# Substitutions in a minibinder against a Thermaceae outer membrane β-barrel

The target is an outer membrane protein β-barrel domain protein from Thermaceae.

Target sequence: MKKLVWIGFLLVLSAFAQGRAFLEGSTSSIDLTFTNPTQFGLQLDLSGGVKELAGPFGLKGGAGINVEQGTASFNLSAGALFSFGRSGIIPQAGLGFRANFGGGTTTFAVQAQVGLEYPVNRNVSLVVDTLPTVTFGGQTVFAINMRAGLRVYP

Starting minibinder sequence: DESEELRAAFIRPSVNFASEAIELKKSSDDDDDDDDEFSRRVISVFIEYFEQMARLLIRLLSA

The predicted pose of the binder on its target:
């Protein structure tokens, strides 16, 4: 336990020295099209990360709130982010983990990210993602989320 | 069909935000605005958008 916390802290500290740090606010739909019945939810997230730790490789993590079927929950996320380019429209791919707390349960998800970053100047980008997501902790559920956000590079 | 309406309630404001940010970029390229002023404009547009989504989220809680 304590070793993992220190390793995590050292990785975050290293990232500020090695890459391009950012903050991001985003909104996402939770689209449960592959459930019966189909359901809809909404997420609001604040995230931080770093790009270009080693070529296209970076990290992203965040926290937010979700509402799904009248139930609010809190989420935490972390994962890898790969960015393919530095200017113009920048394709991005990622894979990460998300934990949700609320509604009397805790669930865990593996979430992919496939999307685009559009730098509007050197400090600000628009981001748009699709987020194929598999949630565990009960019945396994597949969803495709859509995310829109703003990323700021200090 | 209620799901479709809720998807539209997410997608339409999101597209409007993206469109507004792109129009601000085009206007900034035509004008000699500095990056700080442009950044504040785009962030302000996003904050309004984020507030719209927060109101939608509260509506979903009430349903």
């Amino acid at each position: 336990m304590k070793k993992l916390v220190w390793i995590g802290f050292l990785l975050v500290l290293s990232a500020f020295a090695q890459g391009r740090a950012f903050l991001e606010g985003s909104t996402s739909s939770i689209d449960l099209t592959f459930t019966n019945p189909t359901q809809f939810g909404l997420q609001l997230d604040l995230s931080g990360g770093v790009k270009e730790l080693a070529g296209p490789f970076g990290l992203k993590g965040g926290a937010g709130i979700n509402v799904e079927q009248g139930t609010a929950s809190f989420n935490l996320s972390a994962g890898a982010l790969f960015s393919f380019g530095r200017s113009g429209i920048i394709p991005q791919a990622g894979l990460g983990f998300r934990a949700n707390f609320g509604g009397g349960t805790t669930t865990f998800a593996v979430q992919a990210q496939v999307g685009l970053e559009y730098p509007v100047n050197r400090n600000v980008s628009l981001v748009v993602d699709t987020l194929p997501t598999v949630t565990f902790g009960g019945q396994t559920v597949f969803a495709i989320n859509m995310r829109a956000g703003l990323r700021v590079y200090p | 069909d209620e799901s479709e309406e809720l998807r539209a309630a997410f997608i339409r404001p999101s597209v409007n935000f993206a469109s507004e940010a792109i129009e601000l970029k085009k206007s900034s390229d035509d004008d000699d605005d500095d990056d700080d002023e442009f950044s504040r404009r785009v962030i302000s547009v996003f904050i309004e958008y984020f507030e719209q989504m927060a109101r939608l989220l509260i509506r979903l809680l009430s349903a």

All structures described here are computed, and every gain, loss or absence of change is likewise a computational estimate rather than a measurement.

## Step 1: I43L

The substitution I43L, in helix 2 of the binder, leaves predicted binding about the same. The original isoleucine rests against L150 and V152, nonpolar residues on a strand of the target. Leucine has the same size but branches farther from the backbone, and it only grazes target L150, with no contact to V152. The fuller contact made by isoleucine therefore appears dispensable, at least while the side chain stays hydrophobic. The starting design remains the running best.

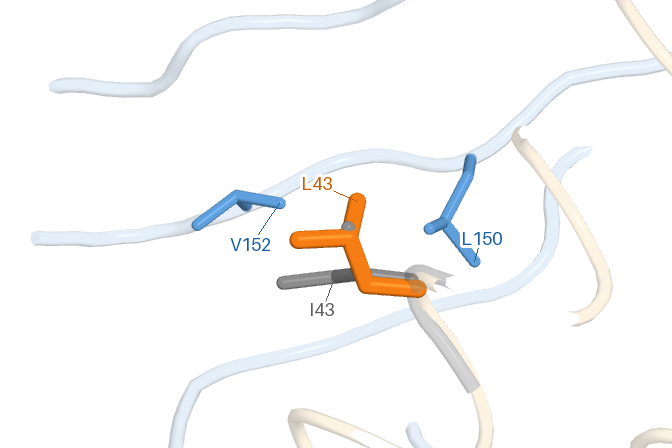
Binder substitution I43L beside target L150 and V152, with the old side chain in gray, the new one in orange and the target's residues in blue. Dashes in these pictures mark polar contacts in a single prediction; the description keeps to bonds found in a majority of the models.

## Step 2: R7Q

R7Q, in helix 1, produces a large predicted loss. In the running best, binder R7 forms a salt bridge with target D31 and lies against the ring of target F40. Arginine suits this pair because it combines a positive tip with a long, partly nonpolar stem. Glutamine is shorter and neutral, and the variant cannot be placed reliably on the target. Loss of the charge pair is a likely cause, although reduced contact with F40 may contribute. R7 is retained.

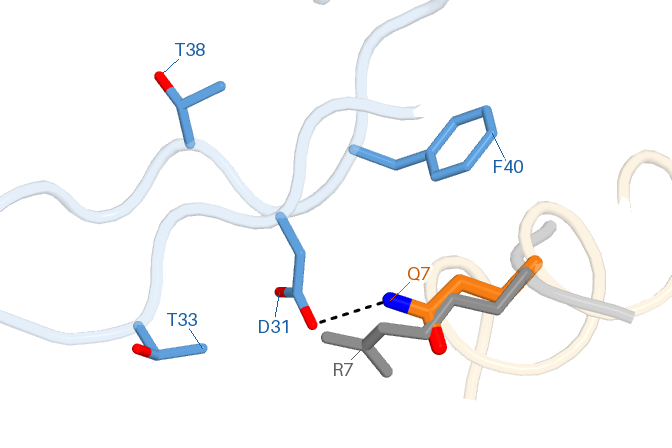
Binder substitution R7Q, shown with target D31, T33, T38 and F40.

## Step 3: A54S

With A54S in helix 2, computed binding is essentially unchanged. Binder A54 makes only marginal contact with target L44, and serine does the same. The added hydroxyl finds no hydrogen-bond partner on the target, but it carries no evident cost either, probably because the position is so little involved in the interface. The substitution is not carried forward.

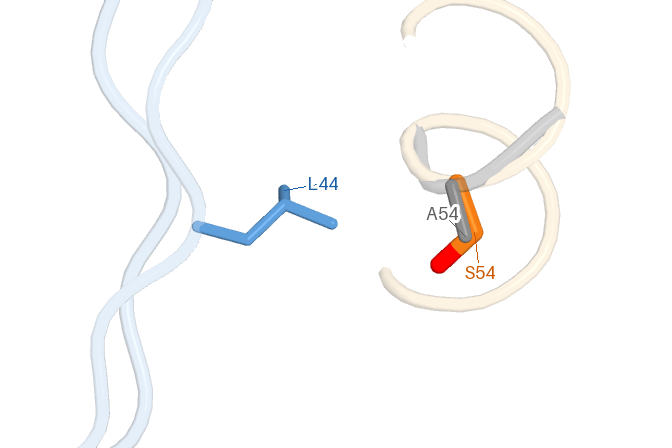
Binder substitution A54S next to target L44.

## Step 4: F50N

The modelled interface deteriorates sharply with F50N. Binder F50, in helix 2, covers target T27 and L44, giving the threonine methyl group and the leucine side chain a broad nonpolar partner. With asparagine, no dependable binding arrangement emerges. A short polar amide probably leaves this patch uncovered and is costly to remove from water. The running best keeps F50.

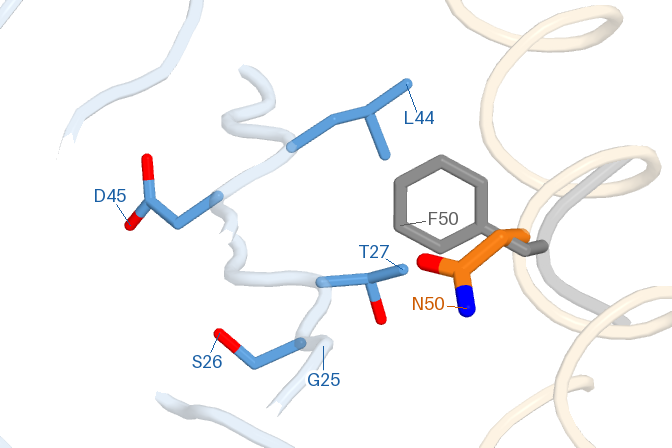
Binder substitution F50N, with the variant overlaid on the earlier design's pose, near target G25, S26, T27, L44 and D45.

## Step 5: L6I

L6I is predicted to diminish binding greatly. Binder L6, near the start of helix 1, sits against target F40, and the isoleucine variant has no well-defined position on the target. That contact alone does not explain so large an effect from an equally hydrophobic isomer. One possibility is that branching next to the backbone fits the helix or the F40 ring less well. Leucine stays.

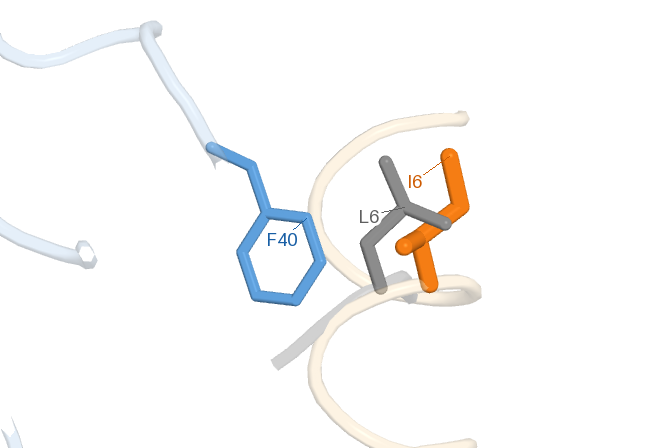
Binder substitution L6I beside target F40.

## Step 6: M53Q

Computed binding goes down steeply with M53Q. Binder M53 lies one turn of helix 2 beyond F50 and also contacts target T27. Glutamine has a similar length, but replaces the nonpolar thioether with an amide, and the resulting complex is too uncertain for its contacts to be read. The similarity in size suggests that polarity is the problem, even though threonine can form hydrogen bonds. The starting design is still the running best.

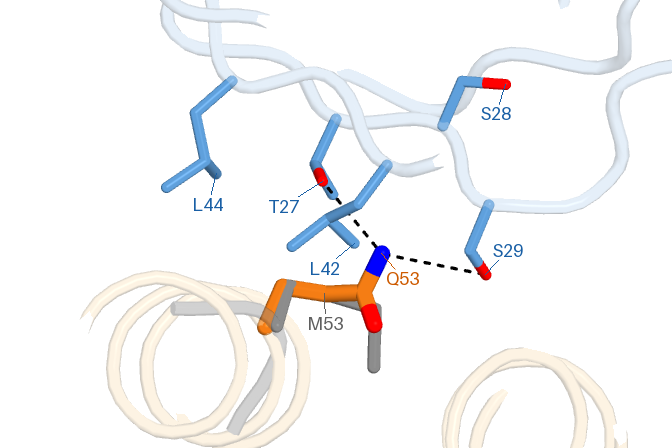
Binder substitution M53Q, shown with target T27, S28, S29, L42 and L44.

## Step 7: L61H

L61H, near the end of helix 2, gives a predicted gain. The leucine contacts target V67 and A72, which flank a loop. Histidine preserves those contacts and adds a hydrogen bond to the backbone of target G70 within that loop. Nearby, binder L57 comes into contact with target N66.

Backbone groups in a loop are often free to take a partner, unlike those already paired within a sheet. The imidazole ring plausibly helps by supplying such a partner while still covering the nonpolar residues. The L61H design becomes the running best.

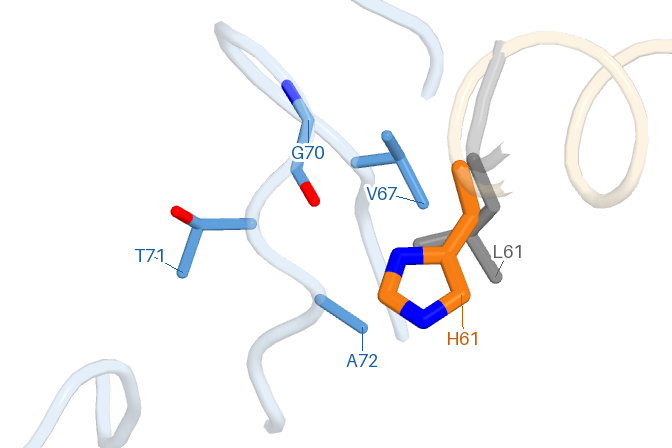
Binder substitution L61H among target V67, G70, T71 and A72.

## Step 8: H61V

The modelled interaction gets weaker when the new histidine is replaced in H61V. Valine still touches target V67, but loses both the contact with target A72 and the hydrogen bond to the G70 backbone. Elsewhere, binder L57 separates from target N66, and binder V42 from target V124. Since histidine outperforms both leucine and valine, its combination of reach and hydrogen bonding seems to matter more here than hydrophobicity alone. H61 is retained.

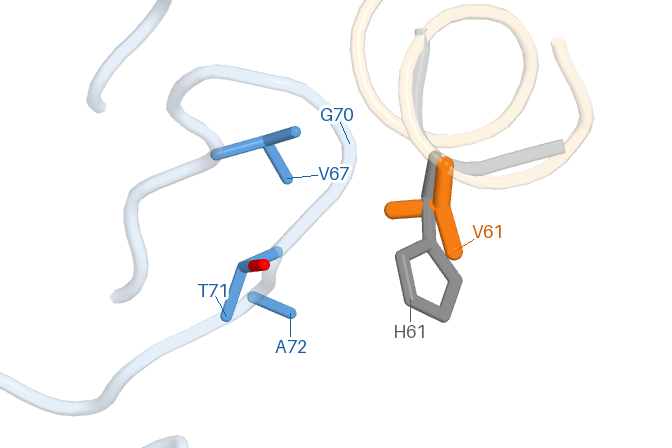
Binder substitution H61V, shown with target V67, G70, T71 and A72.

## Step 9: F46T

F46T results in a large predicted loss. Binder F46, in the middle of helix 2, lies over target G25, G149 and L150. Glycines have no side chain, so they leave a shallow hollow on the barrel wall in which a flat ring can lie close to the backbone. The threonine variant yields no trustworthy model of the complex, probably because its small, partly polar side chain cannot fill that space. The running best keeps F46.

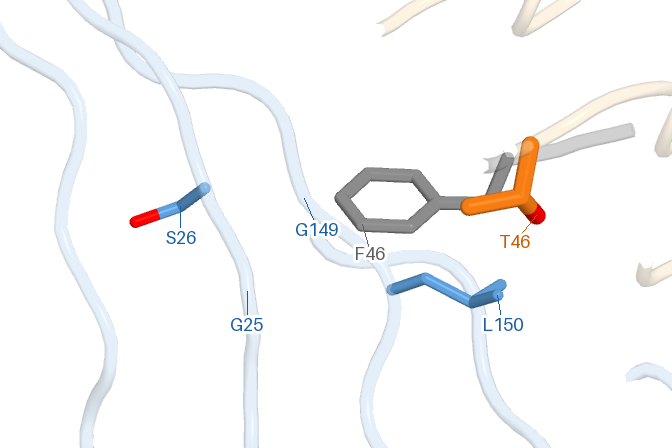
Binder substitution F46T over target G25, S26, G149 and L150.

## Step 10: F10H

With F10H, the modelled interaction becomes much weaker. Binder F10, in helix 1, spans target T27, S28 and S29 on one strand and the hydrophobic target residues F40, L42 and M146 around them. Histidine is also a flat ring, but it is smaller and more polar, and the variant's placement becomes uncertain. Despite the hydroxyl-bearing residues in this patch, the result suggests that it needs broad nonpolar coverage. The substitution is discarded.

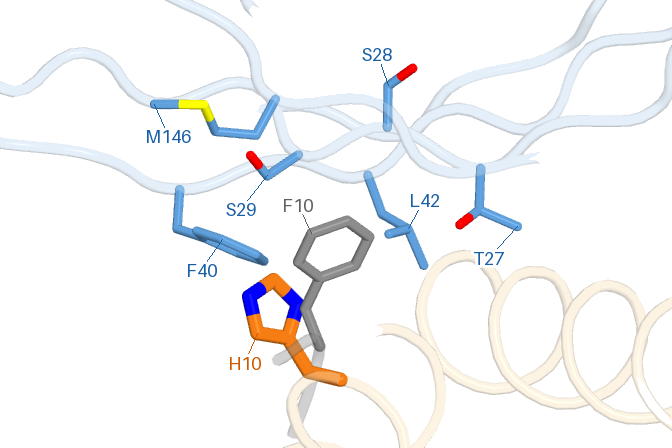
Binder substitution F10H, with the variant overlaid on the earlier design's pose, near target T27, S28, S29, F40, L42 and M146.

## Step 11: F10M

F10M also sends computed binding far down. Methionine preserves the nonpolar character of binder position 10, yet no reliable complex is obtained. A narrow, flexible chain presumably cannot reproduce the way the phenyl ring spreads across target T27, S28 and S29 while meeting L42 and M146. Together with the histidine result, this points to a need for both a broad ring and a hydrophobic surface. F10 stays in the running best.

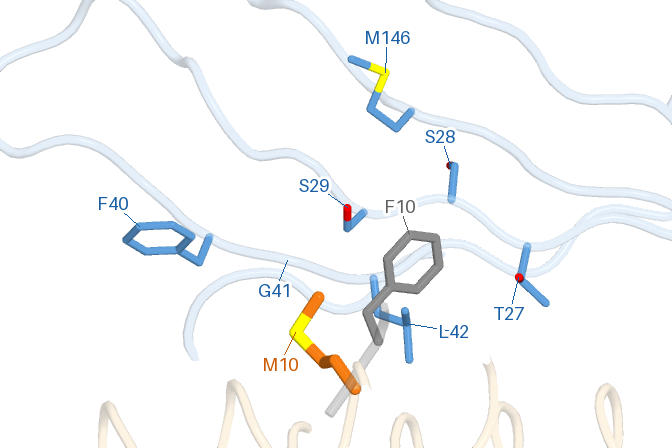
Binder substitution F10M, shown with target T27, S28, S29, F40, G41, L42 and M146.

## Step 12: M53Q

M53Q, now made in the design carrying H61, again causes a large predicted loss. The methionine's contact with target T27 gives way to a complex with no settled arrangement. The hydrogen bond gained at binder position 61 evidently does not compensate, and the repeated result supports a preference for a nonpolar side chain at position 53. The running best is unchanged.

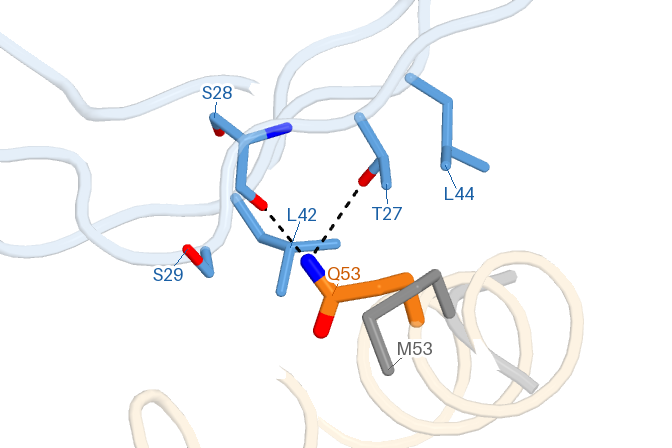
Binder substitution M53Q in the H61 design, beside target T27, S28, S29, L42 and L44.

## Step 13: S39T

S39T has no appreciable effect on predicted binding. Binder S39, early in helix 2, forms a hydrogen bond with target N121. Threonine keeps that bond and, with its extra methyl group, also reaches target V124. At the same time, binder I43, one turn away, loses contact with target L150, so the two changes may offset each other. Either hydroxyl-bearing residue appears adequate, and serine is kept.

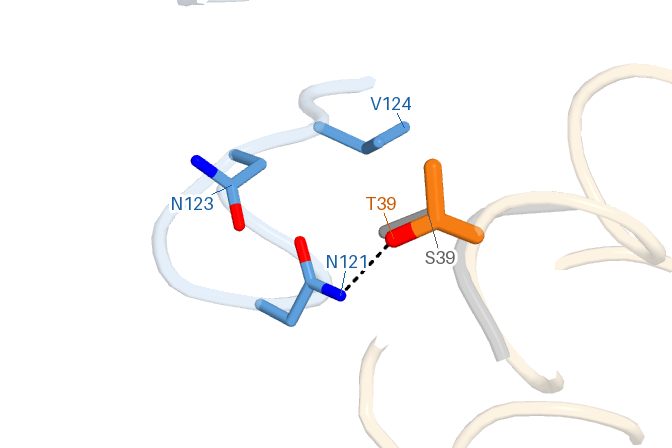
Binder substitution S39T near target N121, N123 and V124.

## Step 14: A18F

The modelled interface improves with A18F. Binder A18, in helix 1, is too short to do more than brush target L126. Phenylalanine makes full contact with L126 and extends to target V128 and A148, a nonpolar patch spread over neighbouring strands. The gain most likely comes from covering this surface, right beside the area that binder F17 already occupies. The design with F18 and H61 becomes the running best.

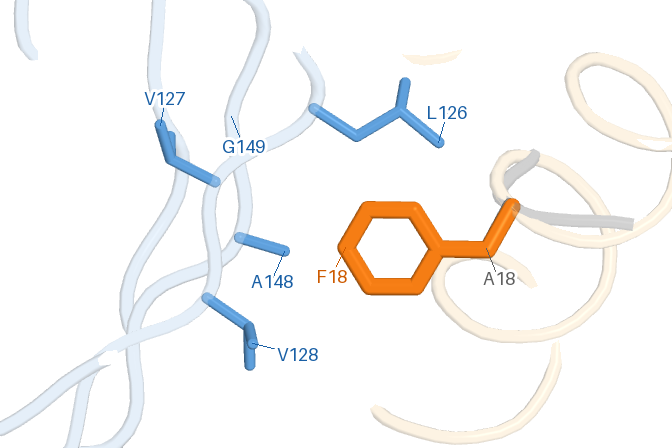
Binder substitution A18F, shown with target L126, V127, V128, A148 and G149.

## Step 15: F50M

Computed binding holds roughly steady with F50M. Methionine at this helix 2 position contacts target T27 and L44, just as phenylalanine does. Set against the large predicted loss with asparagine, this suggests that binder position 50 needs a sizeable nonpolar side chain but not necessarily a ring. It differs in that respect from position 10, where methionine is not tolerated. With no clear advantage from the substitution, F50 is retained.

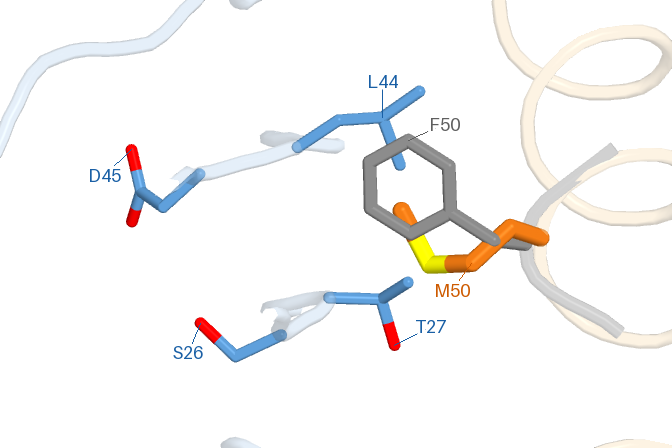
Binder substitution F50M beside target S26, T27, L44 and D45.

## Step 16: F46H

F46H is predicted to diminish binding severely. Histidine offers a flat ring in place of the phenylalanine that lies over target G25, G149 and L150, but the variant's position on the target cannot be established. Planarity alone thus appears insufficient. Both histidine and threonine are smaller and more polar than phenylalanine, so the two results do not separate size from hydrophobicity. The running best keeps F46.

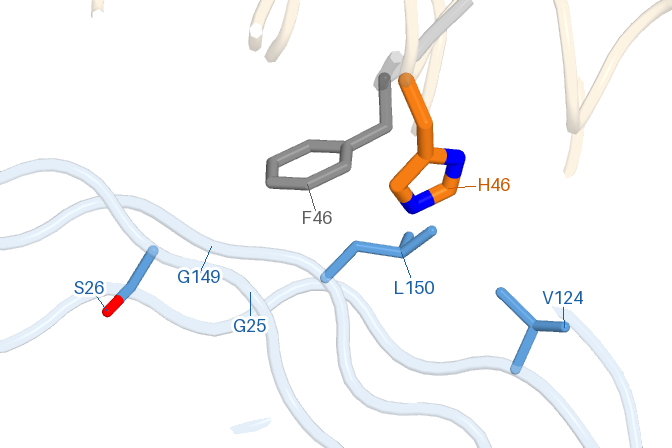
Binder substitution F46H, with the variant overlaid on the earlier design's pose, near target G25, S26, V124, G149 and L150.

## Final design

The best design overall carries L61H and A18F. Its predicted binding is much stronger than that of the starting design, and its interface is modelled with confidence.

Final minibinder sequence: DESEELRAAFIRPSVNFFSEAIELKKSSDDDDDDDDEFSRRVISVFIEYFEQMARLLIRLHSA

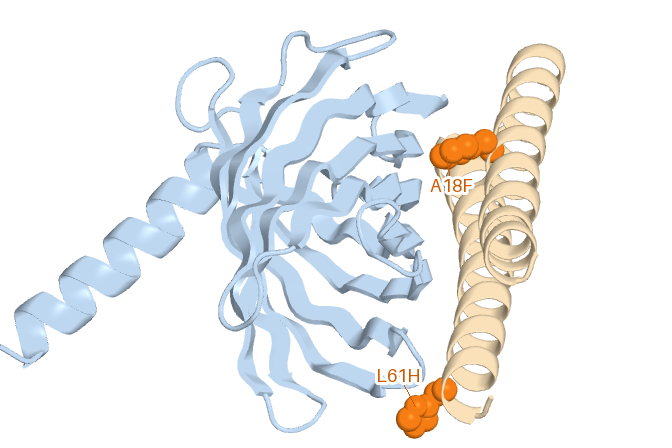
The whole final complex, with the target in pale blue, the binder in pale orange and the side chains that differ from the start as orange spheres.

## What the predictions favor for this target

The predictions favor two helices that present a largely nonpolar face to the barrel's strands. Phenylalanine is preferred at binder position 10, over target T27, S28, S29, L42 and M146, and at position 46, over target G25, G149 and L150. A further phenylalanine at position 18 covers target L126, V128 and A148. Near target T27, binder position 50 accepts phenylalanine or methionine, and position 53 favors methionine over glutamine. Against target F40, position 6 favors leucine over isoleucine.

Polar side chains are favored where they have a specific partner: binder R7 with target D31, binder H61 with the backbone of target G70, and serine or threonine at binder position 39 with target N121. Binder positions 43 and 54 tolerate the conservative substitutions tried. Other contacts, including the salt bridge from binder D35 to target R122, are present in the final model but remain untested.

The predictions argue against smaller or more polar residues at binder positions 10 and 46, amides at 50 and 53, removing the charge at 7, and shortening the side chain at 61 to valine. Even a hydrophobic replacement can be costly when its shape differs, as L6I and F10M indicate.